# MATH domain-containing protein (Daphnia): minibinder variants

Target, a MATH domain-containing protein from Daphnia: MSEGSHRVEEKIRLVSRLVENVLKVEWILENLERYESRIAGLTFESPVFCHGQGGFKWQLVMNVRDACSSSLALQLHSATQRRPHVEYRYGIANTNGDLEFEDRGQMNFGLDGPQQRPTILFSWARVMEMKQKLFIKDQLRIECQITMLDYEDAR

Starting minibinder, the first template: SEEVTEEEAKEMLKDVLDVVELAKKEGKKIEKKGLNAIVIKFLEHQSEYIKKAEDPEQRRKLAKSIKQNLTPEQVKVVKEIRKEIKEQ

Modelled complex:
């Protein structure tokens, strides 16, 4: 009578997969038409927003410096990790959901200053010329999408 | 939204720089051709960024921004003014 081998094997299967983490944000600025004569020189900062576990905190900043010199920027407000590499798309949305003033690209964001943040330069006078296309009930919509590649472990 | 090639950007930025330089001396003449004072001032502000642009991607994005801020008629006027400058 033959006895089989006596041994114990342990096999561990580890799975990690790449995923896209997509963050979509809508920032609505109200009453800009109502106070049109008072907004020159103002800076509007969105609430800080984050994706998932909050390792990266973002902010949209719009500066209405004057009728001919304004900007909309996407900045990394804070991070608990090194500079993220992201794909981004942001701008001022029209009533059909398309972006009239748009910037998109890829960037390794840093905390080292505003010169390394994506920025749209635009004329506020042009925005007001297009107000019927951009404003709904005195709401200006700014849209932002941030995509990062990450990976997760399957359980 | 409409993307701008590197060659299109190069041409537009050159046109803007030349128009801004003429506008500094002959602003009323430029206004009579169809670029109002606010547009001229916007382009003057962009000229500072054009001079600081360091790579093709920065120039392409700047040209896209400028194009988004002009009507088709205003783009045409910029090109017409540049053509007149070159013919002198």
């Amino acid at each position: 009578m033959s006895e089989g081998s006596h041994r114990v094997e342990e096999k561990i299967r580890l799975v990690s997969r790449l995923v896209e983490n997509v963050l979509k944000v809508e920032w609505i600025l109200e009453n800009l038409e109502r106070y049109e004569s008072r907004i020159a020189g103002l800076t509007f900062e969105s609430p800080v927003f984050c994706h998932g576990q909050g390792g990266f905190k973002w902010q949209l900043v719009m500066n209405v410096r004057d009728a001919c010199s304004s900007s909309l920027a996407l900045q990394l407000h804070s991070a608990t990790q090194r500079r993220p590499h992201v794909e981004y798309r942001y701008g001022i949305a029209n009533t059909n959901g398309d972006l009239e003033f748009e910037d998109r690209g890829q960037m390794n964001f840093g905390l080292d200053g505003p010169q390394q943040r994506p920025t749209i330069l635009f004329s506020w006078a042009r925005v007001m010329e297009m107000k019927q296309k951009l404003f709904i009930k005195d709401q200006l919509r700014i849209e932002c999408q941030i995509t990062m590649l990450d990976y997760e472990d399957a359980r | 939204s409409e993307e701008v090639t590197e060659e299109e950007a190069k041409e537009m930025l050159k046109d803007v720089l030349d128009v801004v330089e003429l506008a500094k001396k002959e602003g009323k003449k430029i206004e009579k051709k169809g670029l109002n004072a606010i547009v001229i001032k916007f382009l003057e502000h962009q000229s500072e960024y054009i001079k600081k642009a360091e790579d093709p991607e920065q120039r392409r994005k700047l040209a896209k921004s400028i194009k988004q801020n002009l009507t088709p008629e205003q783009v045409k006027v910029v090109k017409e003014i540049r053509k007149e400058i070159k013919e002198q």

Nothing here was measured in a laboratory: structures and outcomes alike are computed.

## Helices 3 and 4 against the target's strands

The first variant was H45N/Q46R/N69H. In the template, His45 on helix 3 hydrogen-bonded to the target's Ser69, and Gln46 beside it packed against Leu121. Asn69, on helix 4, packed on Phe101 and Phe122, and its side chain hydrogen-bonded to the backbone of Leu121 and Ser123. The variant was predicted to be strongly affinity-lowering, so the template stayed as it was. The model settled on no reliable placement for the three new side chains, and no new contacts can be read. One possible reason is that histidine, with a different shape and polarity from asparagine, could not repeat Asn69's paired backbone hydrogen bonds, but the three swaps were not separated.

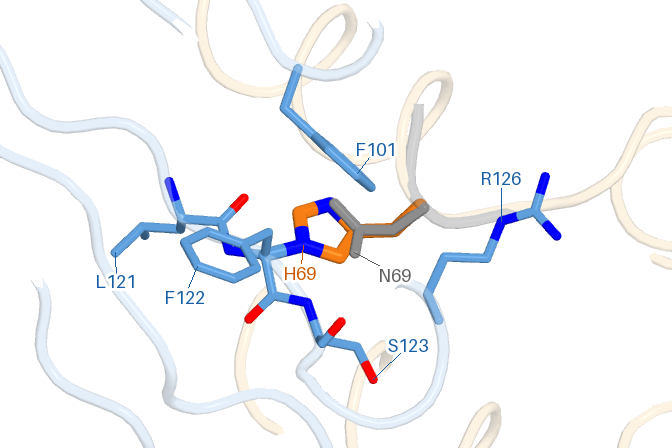
Close-up of N69H, with the old side chain in gray, the new one in orange, and the target's Phe101, Leu121, Phe122, Ser123 and Arg126 in blue. Dashes in these pictures mark polar contacts in a single prediction; a bond that most other predictions lack is treated as absent in the text.

The next variant, K41E/K64Q/Q68E, changed the charge along the same two helices. Lys41 on helix 3 had packed on the target's Cys68. On helix 4, Lys64 formed a salt bridge with Glu102 while sitting near the like-charged Arg104, and Gln68 packed on Phe101 and hydrogen-bonded through its side chain to the backbone of Glu102. The variant's predicted engagement with the target faded severely, and the template was kept. Its side chains had no dependable modelled position. The likely problem was charge: this edge of the target carries Glu102, and the swaps removed a positive partner and brought in negative side chains. Which of the three mattered most is unknown.

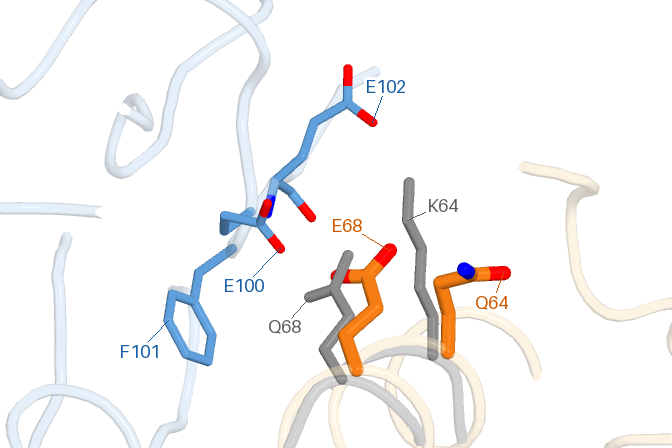
Close-up of K64Q and Q68E, laid onto the earlier design's pose, with the target's Glu100, Phe101 and Glu102 drawn.

I38M/L62F/K64R made milder changes. Ile38 on helix 3 had packed on the target's Ala125, Leu62 on helix 4 only grazed Leu121, and Lys64 held its salt bridge with Glu102 close to Arg104. Engagement of the target by this variant was modelled to wane heavily, leaving the template unchanged. No trustworthy contacts were predicted for the new residues. The contacts do not explain so large a loss, since each swap roughly preserved the character of the side chain, and arginine even kept the positive charge at position 64.

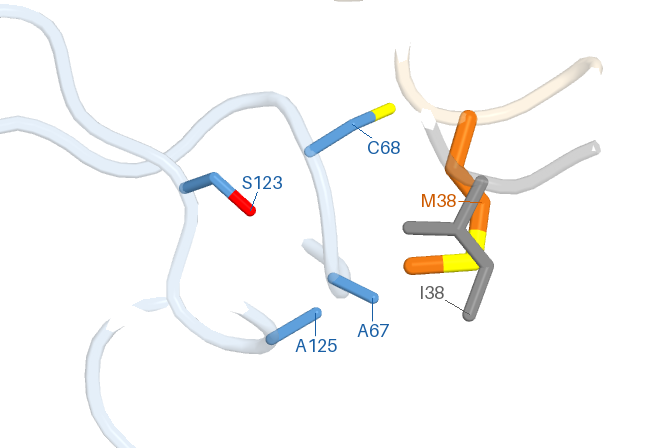
Close-up of I38M, with the target's Ala67, Cys68, Ser123 and Ala125 drawn.

## Phe42, Ser65 and the Leu70 loop

In F42S/S65N/L70I, the first swap fell on an aromatic residue of helix 3: Phe42 packed on the target's Cys68, Phe122 and Ser123. Ser65, on helix 4, hydrogen-bonded through its side chain to the backbone of Leu121, and Leu70, in the loop after helix 4, only brushed Arg126. The variant was computed to be strongly affinity-lowering, and the template did not change. Ser42 still packed on Cys68 but no longer on Phe122 or Ser123. Asn65 kept the hydrogen bond to Leu121 and also packed on that residue, while Ile70 touched Arg126 as lightly as leucine had. Elsewhere, the binder's Ser1 and His45 lost their hydrogen bonds to Glu102 and Ser69, and Glu3 no longer sat near the like-charged Glu102. The loss probably owed something to serine being too small and polar to fill the space of a phenyl ring, though the swaps came together.

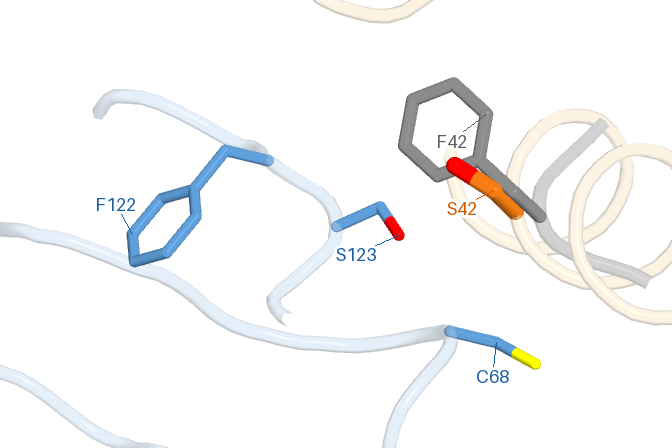
Close-up of F42S, with the target's Cys68, Phe122 and Ser123 drawn.

S65F was then made alone. It replaced the small hydroxyl side chain that hydrogen-bonded to the backbone of Leu121 with a large aromatic one. The S65F variant's engagement with the target was expected to fade greatly, and the template stood. The model did not commit to a position for Phe65. A plausible reading is that the ring was too bulky for a place where serine fitted closely, and it also gave up the hydrogen bond.

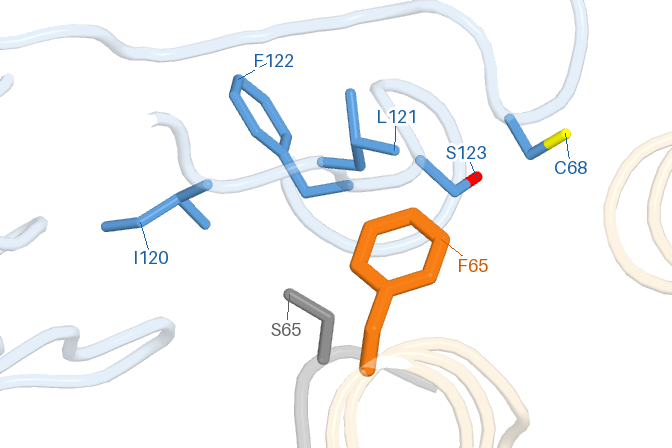
Close-up of S65F, with the target's Cys68, Ile120, Leu121, Phe122 and Ser123 drawn.

L70Q, also a single swap, put a polar side chain where Leu70 had made only slight contact with the target's Arg126. Engagement of the target by the L70Q variant waned sharply in the predictions, and the template was retained. Gln70 had no clear modelled placement. So little contact was at stake that the interface does not account for the size of the drop.

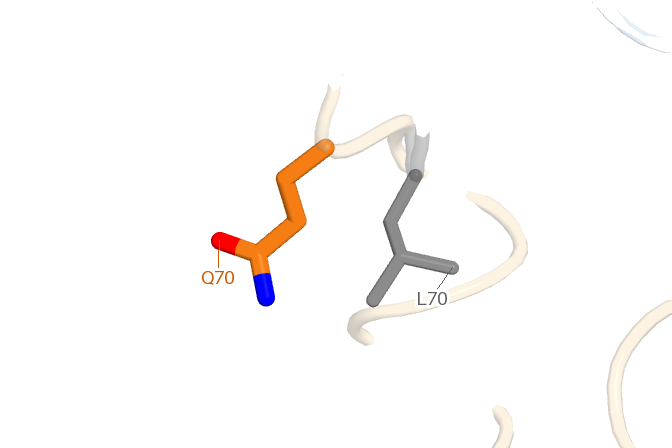
Close-up of L70Q, laid onto the earlier design's pose, with no target residue near enough to be drawn.

## The N-terminal loop and helix 5

E3D/H45L/L62W spanned three parts of the binder. Glu3, in the N-terminal loop, lay near the target's like-charged Glu102. His45 hydrogen-bonded to Ser69, and Leu62 made marginal contact with Leu121. The variant was modelled as strongly affinity-lowering, so the template carried on unaltered. None of the three new side chains could be placed with confidence. Leucine at position 45 cannot make histidine's hydrogen bond, which may have contributed, but the swaps cannot be told apart.

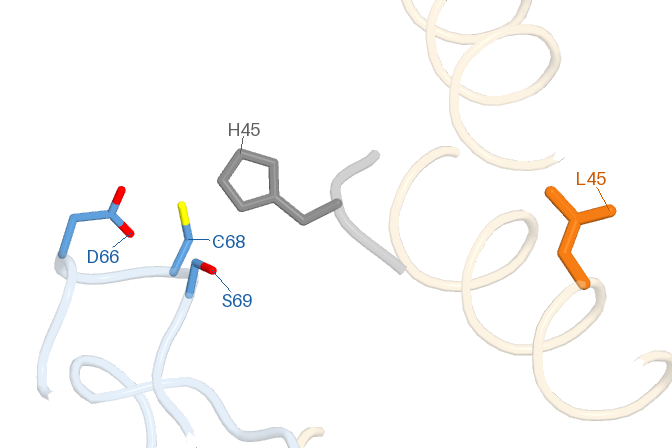
Close-up of H45L, laid onto the earlier design's pose, with the target's Asp66, Cys68 and Ser69 drawn.

Q74E was a single swap on helix 5, where Gln74 had no steady contact with the target. The Q74E variant's engagement with the target was predicted to intensify, and it became the new template. Glu74 formed a salt bridge with the target's Arg126, and the binder's backbone at Asn69 gained a hydrogen bond to the same arginine. Ser65 lost its hydrogen bond to the backbone of Leu121, and Glu3 no longer sat near Glu102. The likeliest reason for the gain is simple charge pairing: an acidic side chain met a basic one that glutamine had left without a partner at this position.

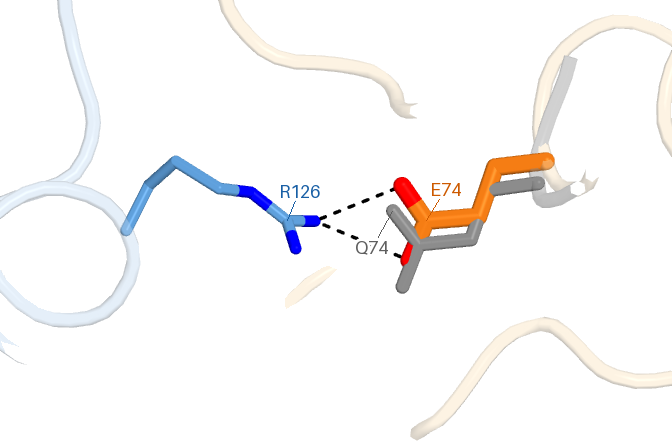
Close-up of Q74E, with the target's Arg126 drawn.

## The helix 3 face

F42V, made on the Q74E template, returned to Phe42, which packed on the target's Cys68, Phe122 and Ser123. Engagement of the target by the F42V variant was computed to wane severely, and the template remained in place. Val42 had no reliable pose. Valine is greasy, like phenylalanine, but smaller and not aromatic, so the loss suggests that this spot depends on the size or the ring of the side chain, and not on its greasiness alone.

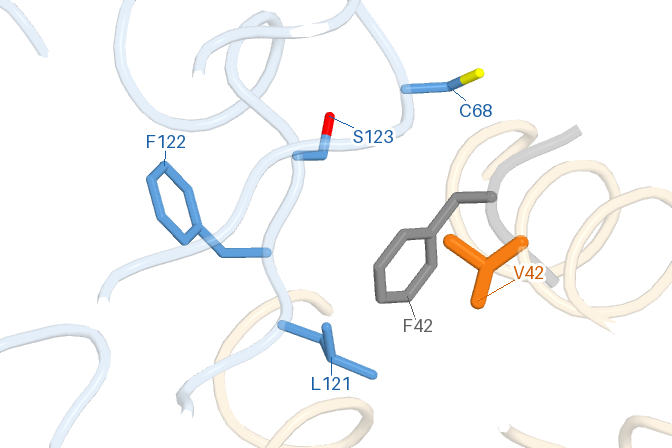
Close-up of F42V, laid onto the earlier design's pose, with the target's Cys68, Leu121, Phe122 and Ser123 drawn.

H45F came next as a single swap. In this template, His45 hydrogen-bonded to the target's Arg65 and Ser69 and also packed on Ser69. The variant was predicted to be strongly affinity-lowering, and the template was left alone. Phe45 packed on Cys68 and Ser69, and Ser65 regained its hydrogen bond to the backbone of Leu121. Phenylalanine cannot make histidine's side-chain hydrogen bonds, and here its modest packing may not have made up for them.

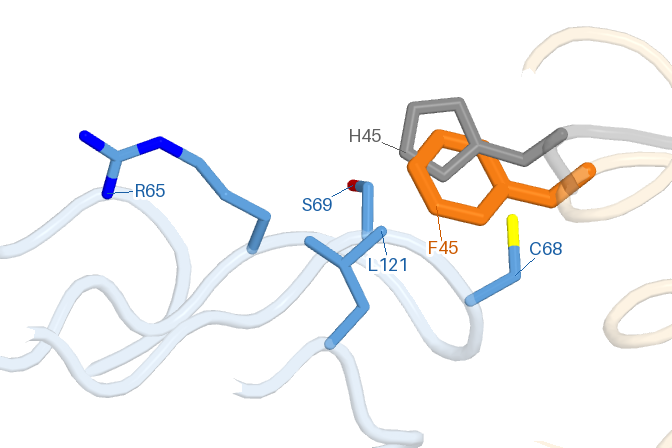
Close-up of H45F, with the target's Arg65, Cys68, Ser69 and Leu121 drawn.

S65F was tried again, now on the Q74E template, where Ser65 only skimmed the target's Ile120 and Leu121. The S65F variant's engagement with the target was again expected to fade greatly, and the template held. Phe65 had no settled position. With no hydrogen bond to lose this time, the bulk of the ring is the more likely reason.

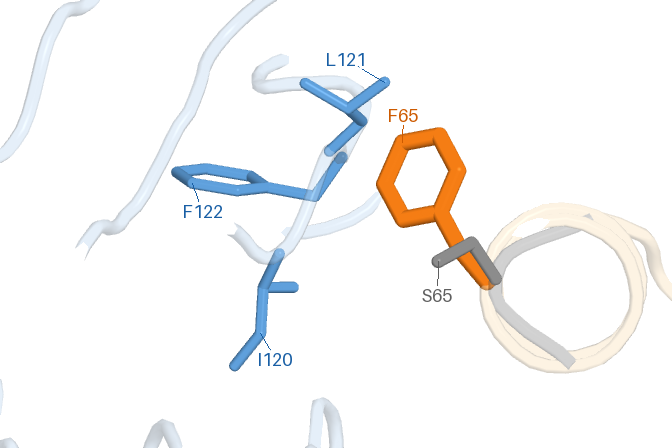
Close-up of S65F on the Q74E template, with the target's Ile120, Leu121 and Phe122 drawn.

I38P/H45F/Q46M changed three residues of helix 3 together. Ile38 packed on the target's Cys68 and Ala125, His45 hydrogen-bonded to Arg65 and Ser69, and Gln46 packed on Leu121. Engagement of the target by this variant was predicted to intensify, and all three swaps were carried into the new template. Phe45 now packed on Arg65, Ser69, Ser70 and Leu121, a wider spread than when H45F was made alone. Met46 still packed on Leu121, Pro38 barely reached Cys68, and the binder's unchanged Glu48 gained a salt bridge with Arg65. The broader greasy packing and the new charge pair probably both helped. The credit belongs to the group, since H45F alone had been predicted to do harm.

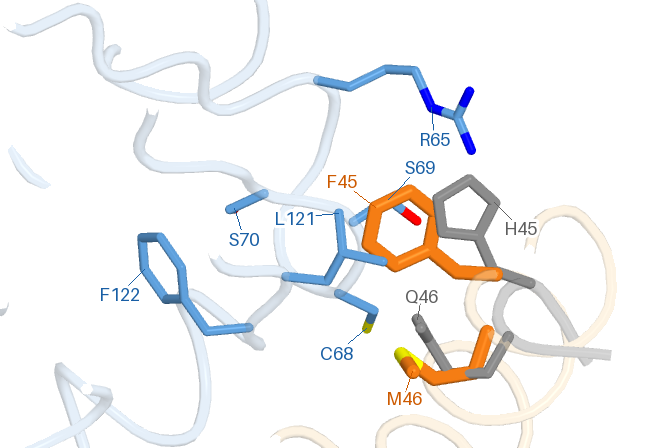
Close-up of H45F and Q46M, with the target's Arg65, Cys68, Ser69, Ser70, Leu121 and Phe122 drawn.

## Helix 4 and its neighbours

S1H/M46W/K61V followed on the updated template. Ser1 had no steady contact with the target, and Met46 packed on Leu121. Lys61, on helix 4, hydrogen-bonded to Tyr88 and both packed on and formed a salt bridge with Asp103. The variant was computed to be strongly affinity-lowering, and the template was not replaced. The new side chains could not be positioned reliably. Valine has no charge with which to answer Asp103, a likely part of the loss, although the larger tryptophan at position 46 could also have contributed.

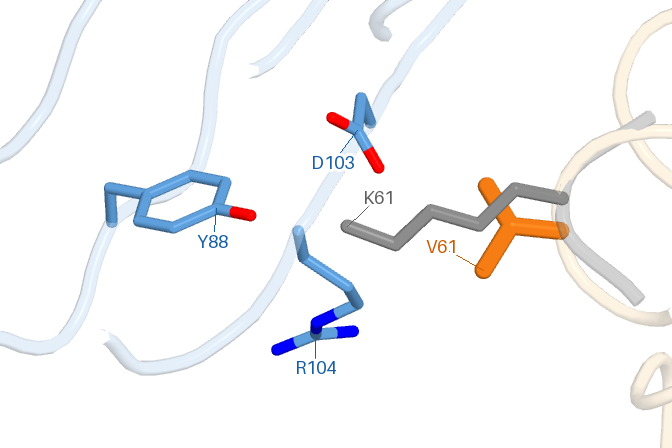
Close-up of K61V, laid onto the earlier design's pose, with the target's Tyr88, Asp103 and Arg104 drawn.

S65F was made once more, this time with Phe45 and Met46 in place. Ser65 packed on the target's Leu121. The variant's engagement with the target was predicted to fade, by a clear but smaller margin than before, and the template was kept. Phe65 did find a place, packing on Asp103, Thr119, Ile120 and Leu121, but Phe45 lost its packing on Arg65 and Ser70. The larger ring may have gained its own contacts at the expense of Phe45's.

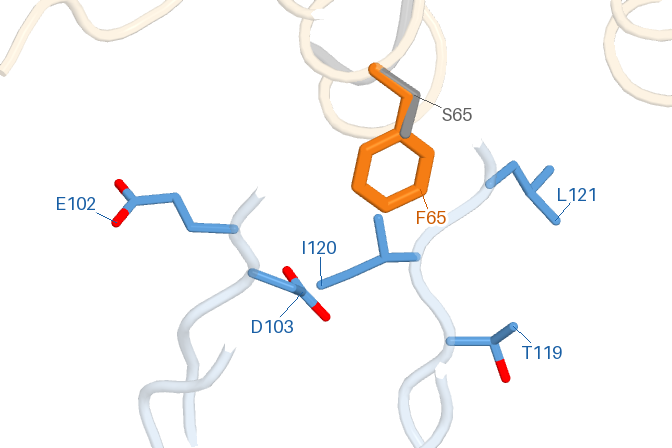
Close-up of S65F on the template with Phe45 and Met46, with the target's Glu102, Asp103, Thr119, Ile120 and Leu121 drawn.

F45V/E48N/K64E altered three contact residues. Phe45 packed on the target's Arg65, Ser69, Ser70 and Leu121, Glu48 formed a salt bridge with Arg65, and Lys64 packed on and formed a salt bridge with Glu102. Engagement of the target by this variant waned heavily in the predictions, and the template was unchanged. Val45 packed only on Ser69, and neither Asn48 nor Glu64 kept a steady contact. Gln68 gained a side-chain hydrogen bond to the backbone of Phe101. The loss of two charge pairs and much of the packing likely outweighed that gain, with no way to rank the three swaps.

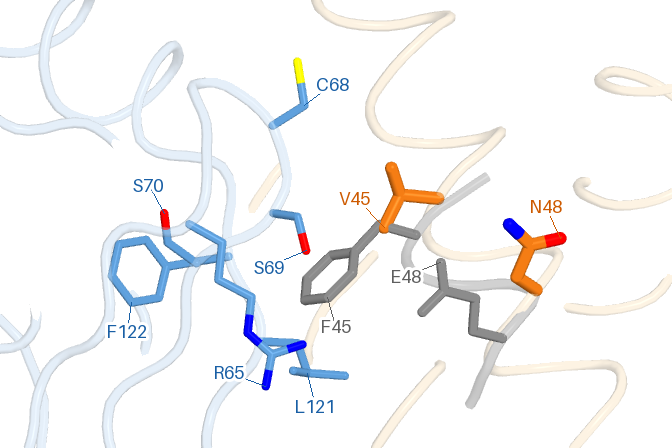
Close-up of F45V and E48N, with the target's Arg65, Cys68, Ser69, Ser70, Leu121 and Phe122 drawn.

## Helix 2

E31Q exchanged a charged residue for a neutral one on helix 2, where Glu31 had no steady contact with the target. The variant was predicted to be affinity-preserving, about level with the template, which was retained. Gln31 made no steady contact either, which fits a position away from the interface.

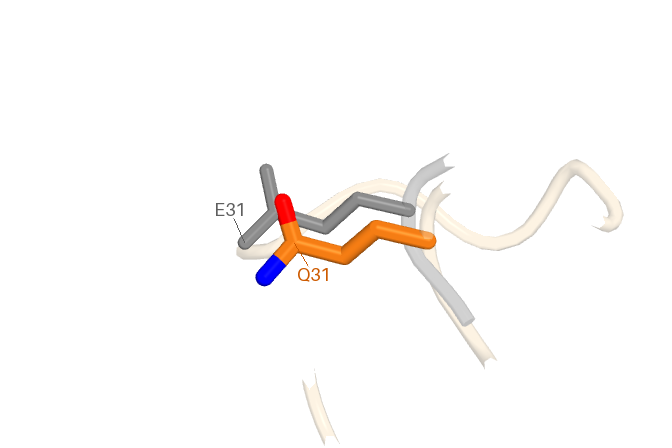
Close-up of E31Q, with no target residue near enough to be drawn.

The best design overall was therefore the template carrying I38P/H45F/Q46M/Q74E, predicted to be far better than the starting minibinder: SEEVTEEEAKEMLKDVLDVVELAKKEGKKIEKKGLNAPVIKFLEFMSEYIKKAEDPEQRRKLAKSIKQNLTPEEVKVVKEIRKEIKEQ

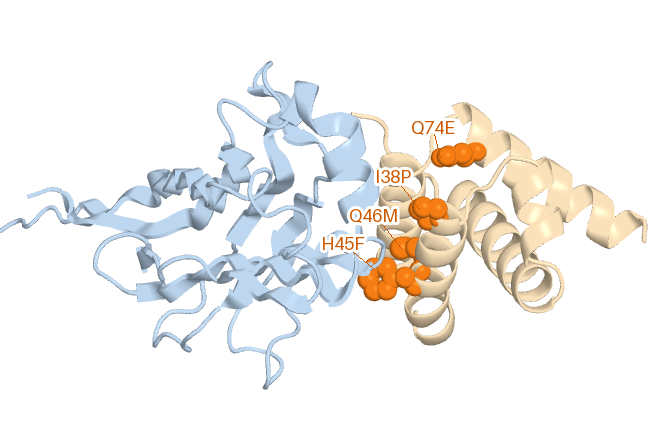
The whole final complex, with the target in pale blue, the binder in pale orange, and the side chains that differ from the start shown as orange spheres.

## What this target wants from a binder

The predictions favor a large aromatic side chain at position 42, facing the target's Cys68, Phe122 and Ser123. Valine alone was costly there, and serine was part of a losing group. Phenylalanine at 45 was favored only alongside Pro38 and Met46, when it spread over Arg65, Ser69, Ser70 and Leu121. It is best treated as part of that set.

Charge should be matched around the rim. Glutamate at 74, facing Arg126, has the clearest support, because that swap was tested alone. Glu48 facing Arg65, Lys61 facing Asp103 and Lys64 facing Glu102 follow the same logic, but their replacements were tested only in groups. At 64, even arginine sat in a losing group, so positive charge may not be the whole requirement.

Position 65 is best kept small: phenylalanine alone lost on all three templates, even when it found new packing. Gln68 and Asn69 are worth keeping for their side-chain hydrogen bonds to the target's backbone, though the evidence against their replacements also comes from grouped swaps. Leu70 is better left alone, for reasons the contacts do not show, while position 31 appears free to vary. Above all, the predictions advise against shrinking Phe42, crowding position 65, or placing acidic side chains near Glu102.